Designing a minibinder for a Pseudomonas Cache domain

The surface this binder covers is broad and largely hydrophobic. It spans strands, helices and loops of a Cache domain-containing protein from Pseudomonas, with charged side chains and exposed backbone among the nonpolar patches. The binder is a 69-residue miniprotein made of two helices joined by a loop.

Target sequence: MQGDVQAAECFMFDTLQRDQRFELFYLVDRTGTQISENIGLEKDSASPNCKGRNWVQRPWFREVAEHLTSHITPAYRSSATDAFCITVSVPIFAANGQLHRVLAADVRLSALV

Starting binder: SEEEFERRVEASVRRKLEIKDVLEPLVRRIIEADPGASKDPAIYLRGFSNTPEAAEARMRAILEELRRQ

A model of the two together, with the target as the first chain:
Amino acid sequence: MQGDVQAAECFMFDTLQRDQRFELFYLVDRTGTQISENIGLEKDSASPNCKGRNWVQRPWFREVAEHLTSHITPAYRSSATDAFCITVSVPIFAANGQLHRVLAADVRLSALV
Amino acid sequence: SEEEFERRVEASVRRKLEIKDVLEPLVRRIIEADPGASKDPAIYLRGFSNTPEAAEARMRAILEELRRQ
């Protein structure tokens, strides 16, 4: 269990380094509880306070859990940076087709202009 | 207007991101390391498609790529 999440964090970091469109990656379980650190390149984006928090009410989790397909939020202005961003989320399934985990990614729109 | 500009930027970003082209390889690697996750492309690709035809087409493309290796 821990080994697979740590491997996922490494793959997320590797992807982040190769694709400047992404600001942050994070992984949650089927209940909406974050099981990975926040994986980002800048500042303290990998805040330890997020691991273990529950995000069941957030659209990027809720829409995926309800529809079992990827979701992209509307653009919104980040209160921390005053820049536009979106969150993209994707389901990961168990062998029986039930939701297993959700991968989420934050994209700052200014980085893609 | 500001709202129209934001919509145009958002649409442009969504096109450039193309979830299948960027997140799909990452998801495949995460799945390979996760004993609880399905390794079957017919299952895990469903999260990237709005239609069964698109999911099947992507699955065939992946299988073709693997055969070339």

At the start, the binder's first helix lies across target residues such as F11, F22, F25 and V88. Its loop hydrogen bonds to the backbone of target F93, and its second helix meets target S70 and V90. Each round makes one or more swaps in the best design so far. All structures and outcomes here are model predictions, untested by experiment.

Round 1. What do E10→A, S38→W and G47→S do together? Result: predicted binding is weaker, so the starting design stays. In the first helix, A10 gives up the glutamate's contacts with target P74 and A75, including a backbone hydrogen bond. The loop's W38 spreads over target F93 to A95, and S47 in the second helix reaches target P91. The binder also shifts and loses contacts with target F84 and L109, though no single swap can be blamed.

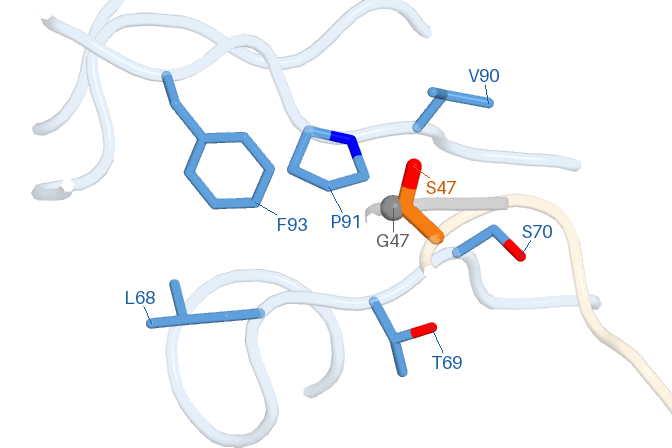
G47→S near target S70, P91 and F93, with the old side chain in gray, the new one in orange and target residues in blue. Dashes in these pictures mark polar contacts in a single prediction; the text counts only contacts that most of the models share.

Round 2. How about S38→M, S49→Q and N50→K? Result: computed binding is about the same, and the swaps are set aside. M38 keeps the backbone hydrogen bond to target F93 and adds packing against target F93 and A95. In the second helix, Q49 and K50 only graze the target around S70. A few first-helix contacts disappear, perhaps offsetting any gain.

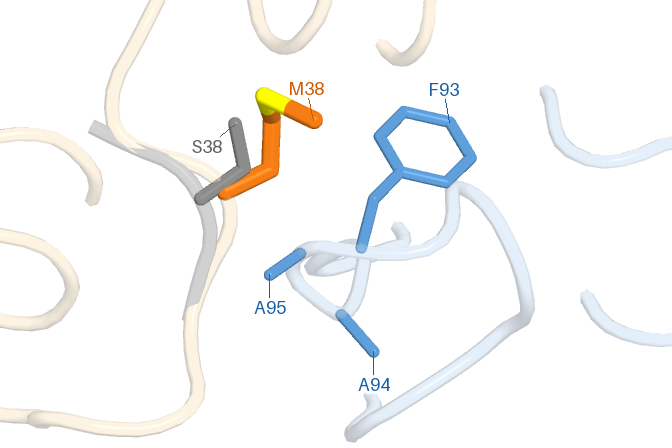
S38→M beside target F93, A94 and A95.

Round 3. What comes of S12→A, D21→R and P52→R? Result: computed binding goes up, and all three carry forward. Direct contacts explain little, since A12 just brushes target L112 and V113 and neither new arginine has a steady partner. Elsewhere, binder E18 gains a salt bridge to target R21, while some contacts near the binder's N-terminus fade. Replacing serine and proline with helix-friendly residues may steady both helices.

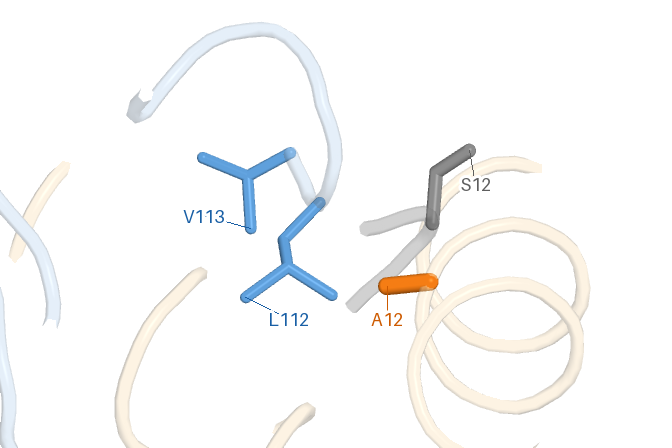
S12→A near target L112 and V113.

Round 4. What happens with S38→F, G47→L and R58→N? Result: predicted binding is far weaker, and the set is dropped. F38 rests against target A94 and A95. L47 reaches target P91 and F93 but loses glycine's backbone-to-backbone hydrogen bond with target S70. Further along the second helix, N58 lacks the arginine's bond to the backbone of target I72. Both replacements of G47 come in losing sets, hinting that space there is tight.

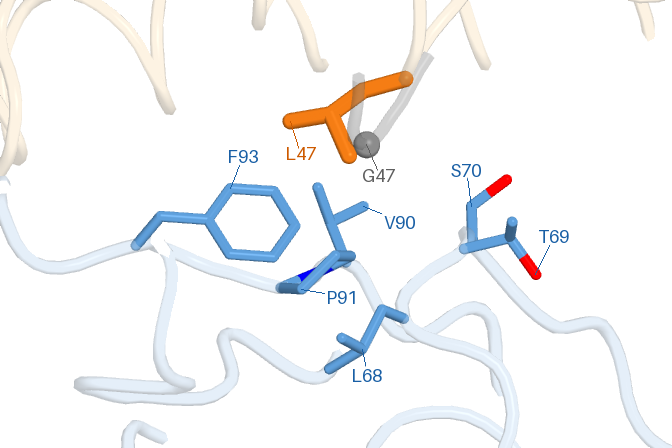
G47→L among target S70, V90, P91 and F93.

Round 5. How does the design take K16→Q, P35→G and A54→L? Result: predicted binding is stronger, making this the best design so far. In the second helix, L54 packs against target H71 and I72, where alanine has no lasting contact. Q16 settles onto target I72, which lysine only skims, and G35 gives up proline's packing on target D4. Better coverage of target I72 is a plausible reason, though no swap is tested alone.

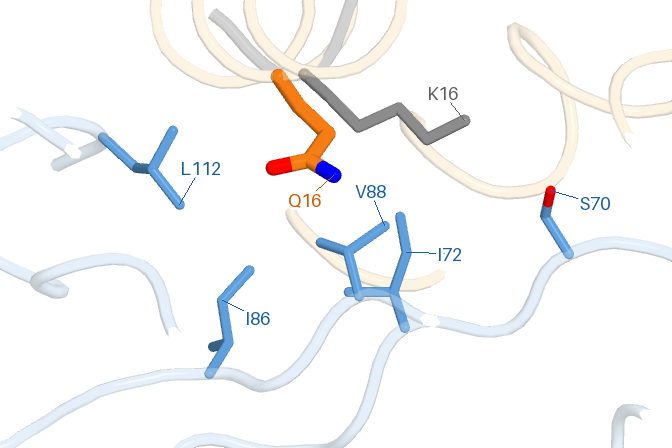
K16→Q near target I72, I86, V88 and L112.

Round 6. What about R29→I, A37→V and L54→F? Result: computed binding goes down sharply, and none is kept. The model no longer places the binder reliably, so there are no new contacts to read. Beforehand, R29 in the first helix lies against target F11 and pairs with target D14, L54 covers target H71 and I72, and the loop's A37 makes only glancing contact.

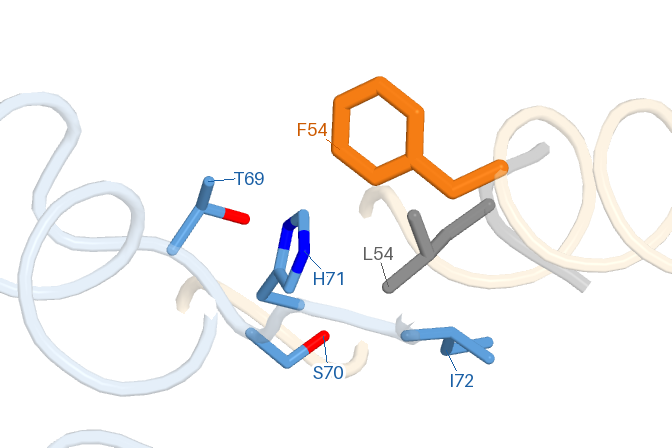
L54→F near target S70, H71 and I72.

Round 7. Where do L26→F, Y44→T and L63→E lead? Result: to far weaker predicted binding, so they are discarded. Again no dependable complex emerges. L26, in the first helix, normally fills a pocket of target F11, M12, T15, F25 and L103. In the second helix, L63 covers target V113, while Y44 hardly meets the target. A ring may crowd the pocket, or a charge may spoil the nonpolar contact.

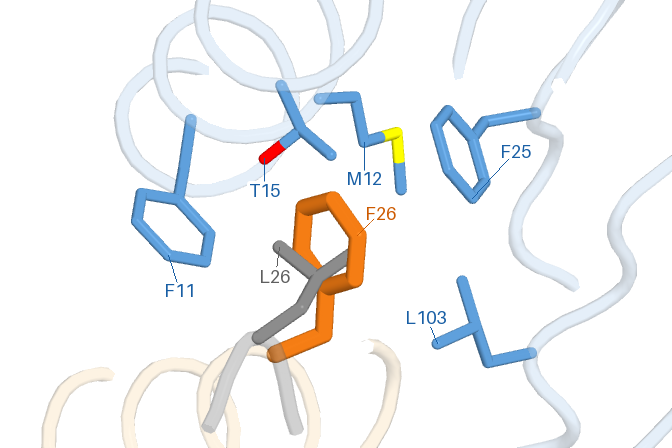
L26→F among target F11, M12, T15, F25 and L103.

Round 8. What does R29→I do alone? Result: computed binding goes down steeply, and arginine stays. This swap by itself leaves the binder's placement uncertain, so it could account for round 6. Arginine can lay its long hydrocarbon stem on target F11 while its charged tip pairs with target D14. Short, branched and uncharged, isoleucine probably cannot fill that double role.

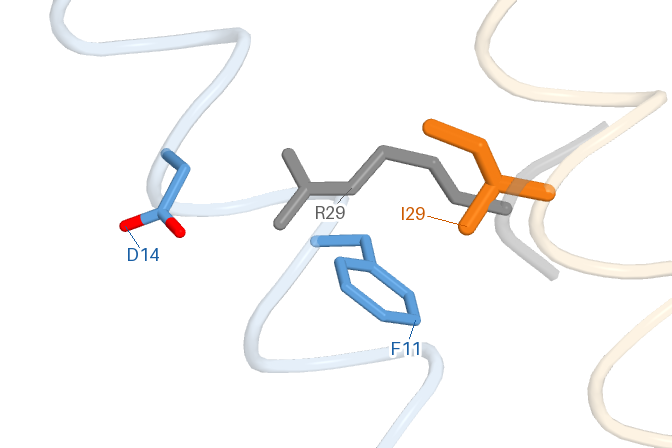
R29→I beside target F11 and D14.

Round 9. How does I62→Q fare in the second helix? Result: predicted binding is weaker, and isoleucine remains. Glutamine still touches target L109 and adds a hydrogen bond to the backbone of target A75. That bond may not repay the cost of pulling a polar amide out of water and setting it against a leucine.

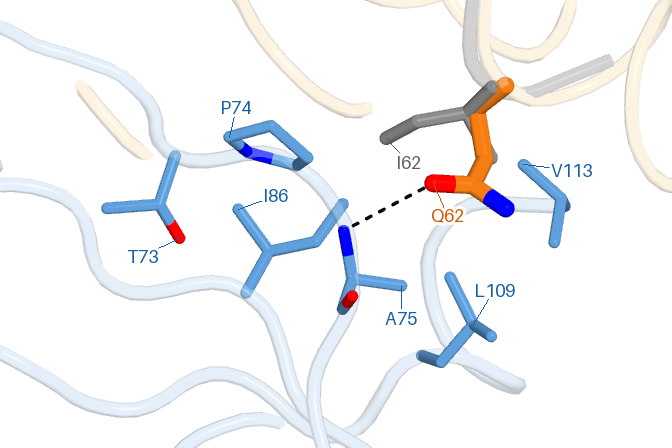
I62→Q near target A75, I86 and L109.

Round 10. What is the effect of K20→F in the first helix? Result: computed binding goes up, and the swap joins the best design so far. Lysine packs only against target V88, whereas phenylalanine also covers target S70 and I72. Binder V27 picks up target I92 as well. The ring likely suits this mostly nonpolar patch because it buries more surface without bringing a charge.

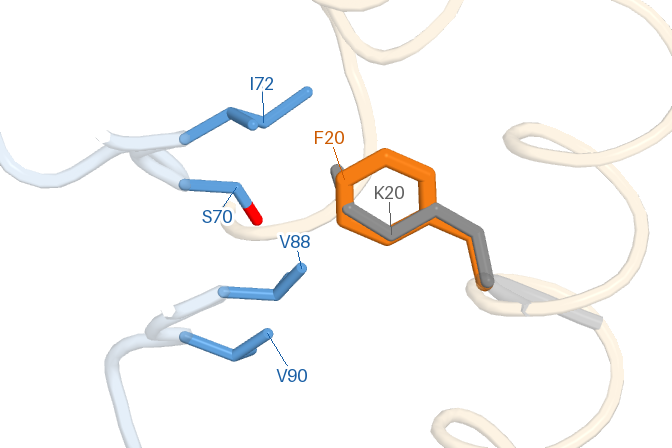
K20→F with target S70, I72, V88 and V90.

Round 11. What follows from A12→I, I19→F and R29→Q, all in the first helix? Result: predicted binding is much weaker, and all are dropped. I12 remains at the fringe. F19 keeps isoleucine's contacts with target R21, F22 and V107 and adds target L112. Q29 still lies on target F11 but loses the salt bridge to target D14. Given round 8, that loss is a reasonable suspect, though the bulkier F19 may contribute.

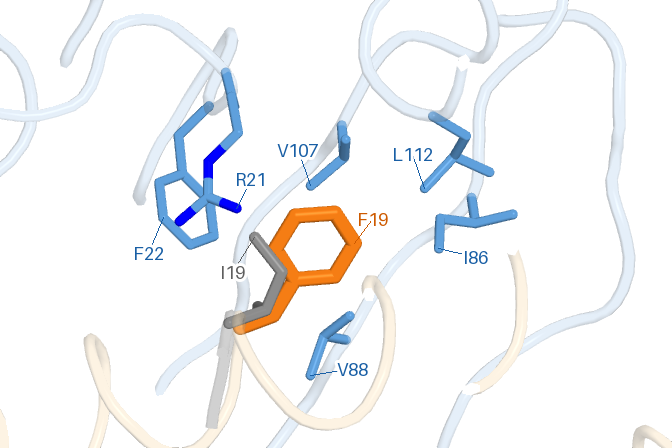
I19→F among target R21, F22, V107 and L112.

Round 12. What does L26→Y change? Result: computed binding goes down, so leucine stays. Tyrosine hydrogen bonds to target T15 but loses leucine's packing against target M12 and L103. The salt bridge from binder D34 to target R101 also goes. The flat, polar-tipped ring seems to fit this pocket less well than a branched aliphatic chain.

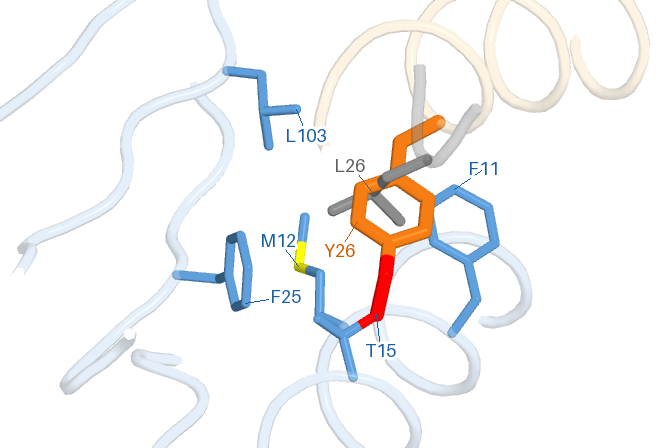
L26→Y with target F11, M12, T15, F25 and L103.

Round 13. How does the design respond to R58→A? Result: predicted binding is essentially unchanged, and the swap is not adopted. Alanine still touches target I72 but sheds the hydrogen bonds to the backbone of target I72 and T73, along with packing on target T73 and P74. These contacts apparently add little overall, perhaps because water serves that backbone equally well.

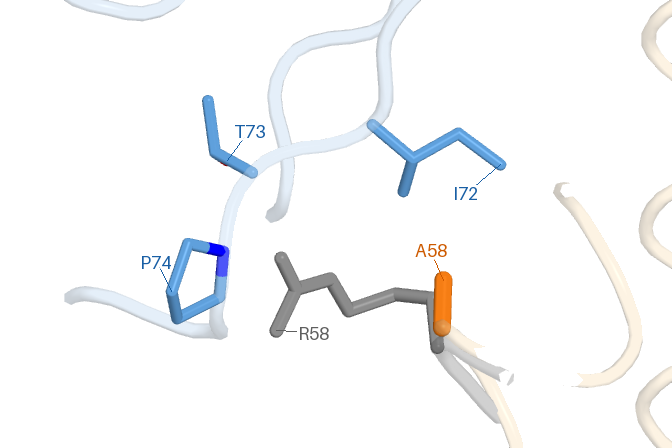
R58→A beside target I72, T73 and P74.

Round 14. And Q16→L? Result: computed binding holds level, so glutamine stays. Leucine keeps the contact with target I72 and extends to target I86 and L112, while binder G35 loses its backbone hydrogen bond to target D4. The contacts do not make clear why the added packing brings no gain.

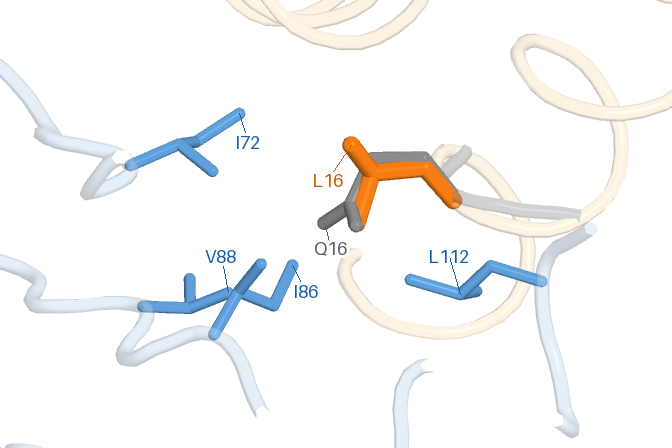
Q16→L near target I72, I86, V88 and L112.

Round 15. What do L26→H, A37→V and L66→E bring? Result: far weaker predicted binding, and none carries forward. H26 hydrogen bonds to target T15 but packs only against target F11, abandoning much of the pocket. V37 meets target A95, while E66, late in the second helix, loses leucine's contact with target V113. Lost hydrophobic packing at either 26 or 66 could explain the decline.

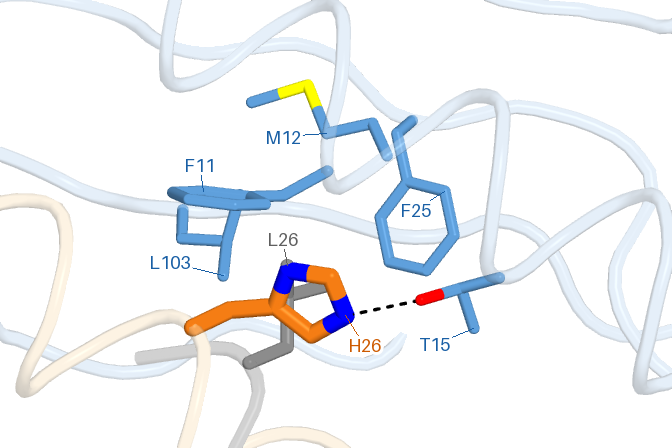
L26→H among target F11, M12, T15, F25 and L103.

Round 16. What happens with G36→A in the loop? Result: computed binding scarcely moves, and glycine is retained. Both residues only skim target F93, A94, A95 and H100, so the extra methyl group seems to find little to hold.

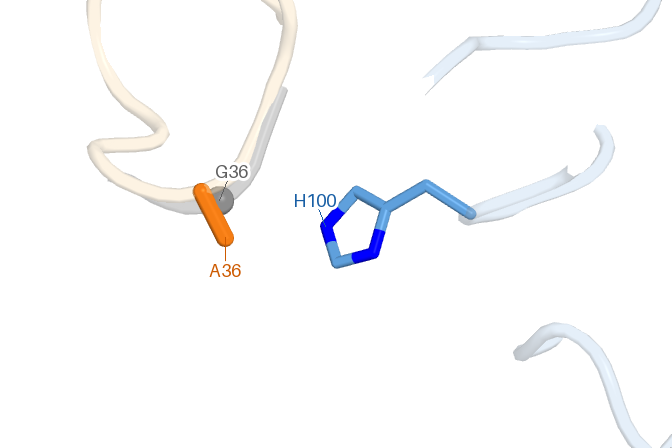
G36→A near target H100.

Round 17. How do I19→F, L54→Y and R58→L work out? Result: computed binding goes down a long way, and the set is discarded. F19 again adds target L112. Y54 hydrogen bonds to target H71 but gives up packing on target S70 and I72, and L58 keeps only target I72. Since alanine is tolerated at 58, suspicion leans toward the two rings, although neither is tested alone.

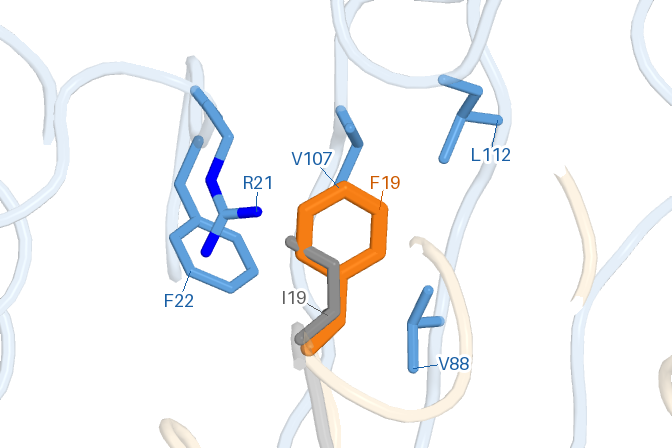
I19→F with target R21, F22, V107 and L112.

Round 18. What about T51→S in the second helix? Result: predicted binding stays much the same, and threonine remains. It only brushes target S70, and serine makes no lasting contact, so there is probably little to lose here.

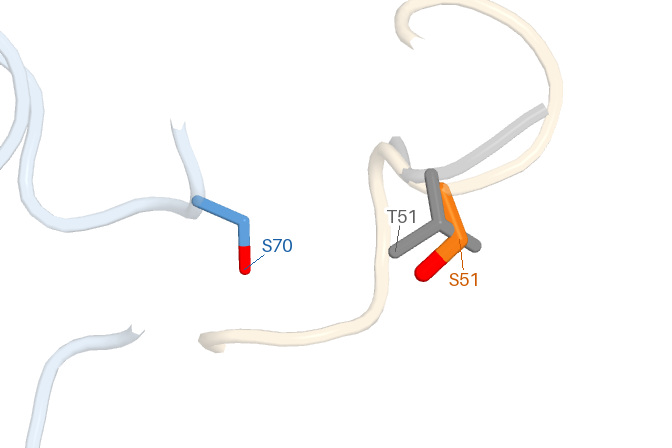
T51→S near target S70.

Round 19. What comes of E18→S, V22→T and K39→R? Result: there is no clear change in computed binding, and the swaps are left out. In the first helix, S18 trades the salt bridge with target R21 for a hydrogen bond. T22 keeps valine's packing on target F22 and also bonds to target R21, which may compensate. Loop position 39 has no steady partner either way.

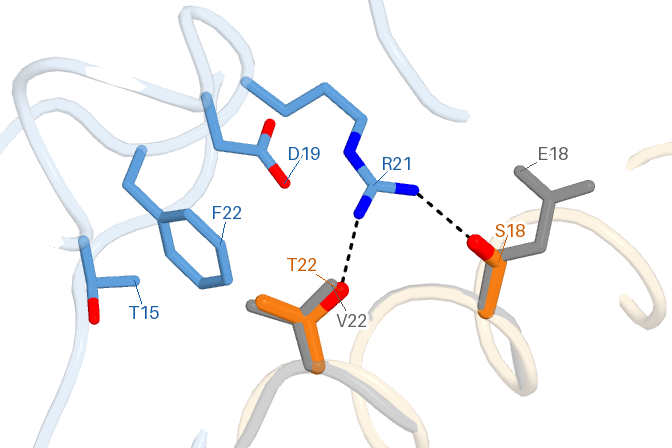
V22→T and E18→S near target T15, D19, R21 and F22.

The overall best is the design from round 10, carrying S12→A, K16→Q, K20→F, D21→R, P35→G, P52→R and A54→L. Its predicted binding is far stronger than that of the starting design, and its interface is modelled with confidence.

Final binder: SEEEFERRVEAAVRRQLEIFRVLEPLVRRIIEADGGASKDPAIYLRGFSNTRELAEARMRAILEELRRQ

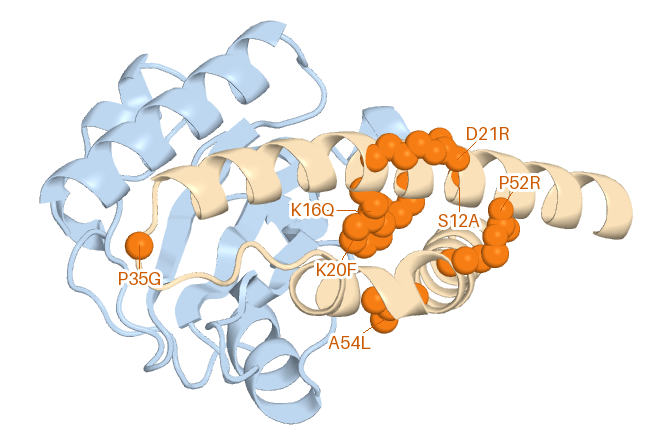
The whole final complex, with the target in pale blue, the binder in pale orange and side chains that differ from the start as orange spheres.

So what does this target want? The predictions favor a hydrophobic face on the binder's first helix, built from I19, F20, V22, L23, L26 and I30. Single swaps support phenylalanine at 20 over target I72 and V88, leucine at 26 in the pocket by target M12 and L103, and arginine at 29 spanning target F11 and D14.

On the second helix, they favor isoleucine over glutamine at 62, against target L109. Evidence from grouped swaps is less certain, but points to glycine at 47 beside target S70, leucine at 54 over target H71 and I72, and leucines at 63 and 66 against target V113. Binder positions 16, 18, 22, 36, 51 and 58 each accept at least one alternative with little predicted effect.

The predictions argue against giving up the arginine at 29, putting a ring at 26 or possibly 19, and trading hydrophobic packing for a hydrogen bond. They favor side chains that match the shape and polarity of their patch, and extra contacts alone do not ensure stronger computed binding.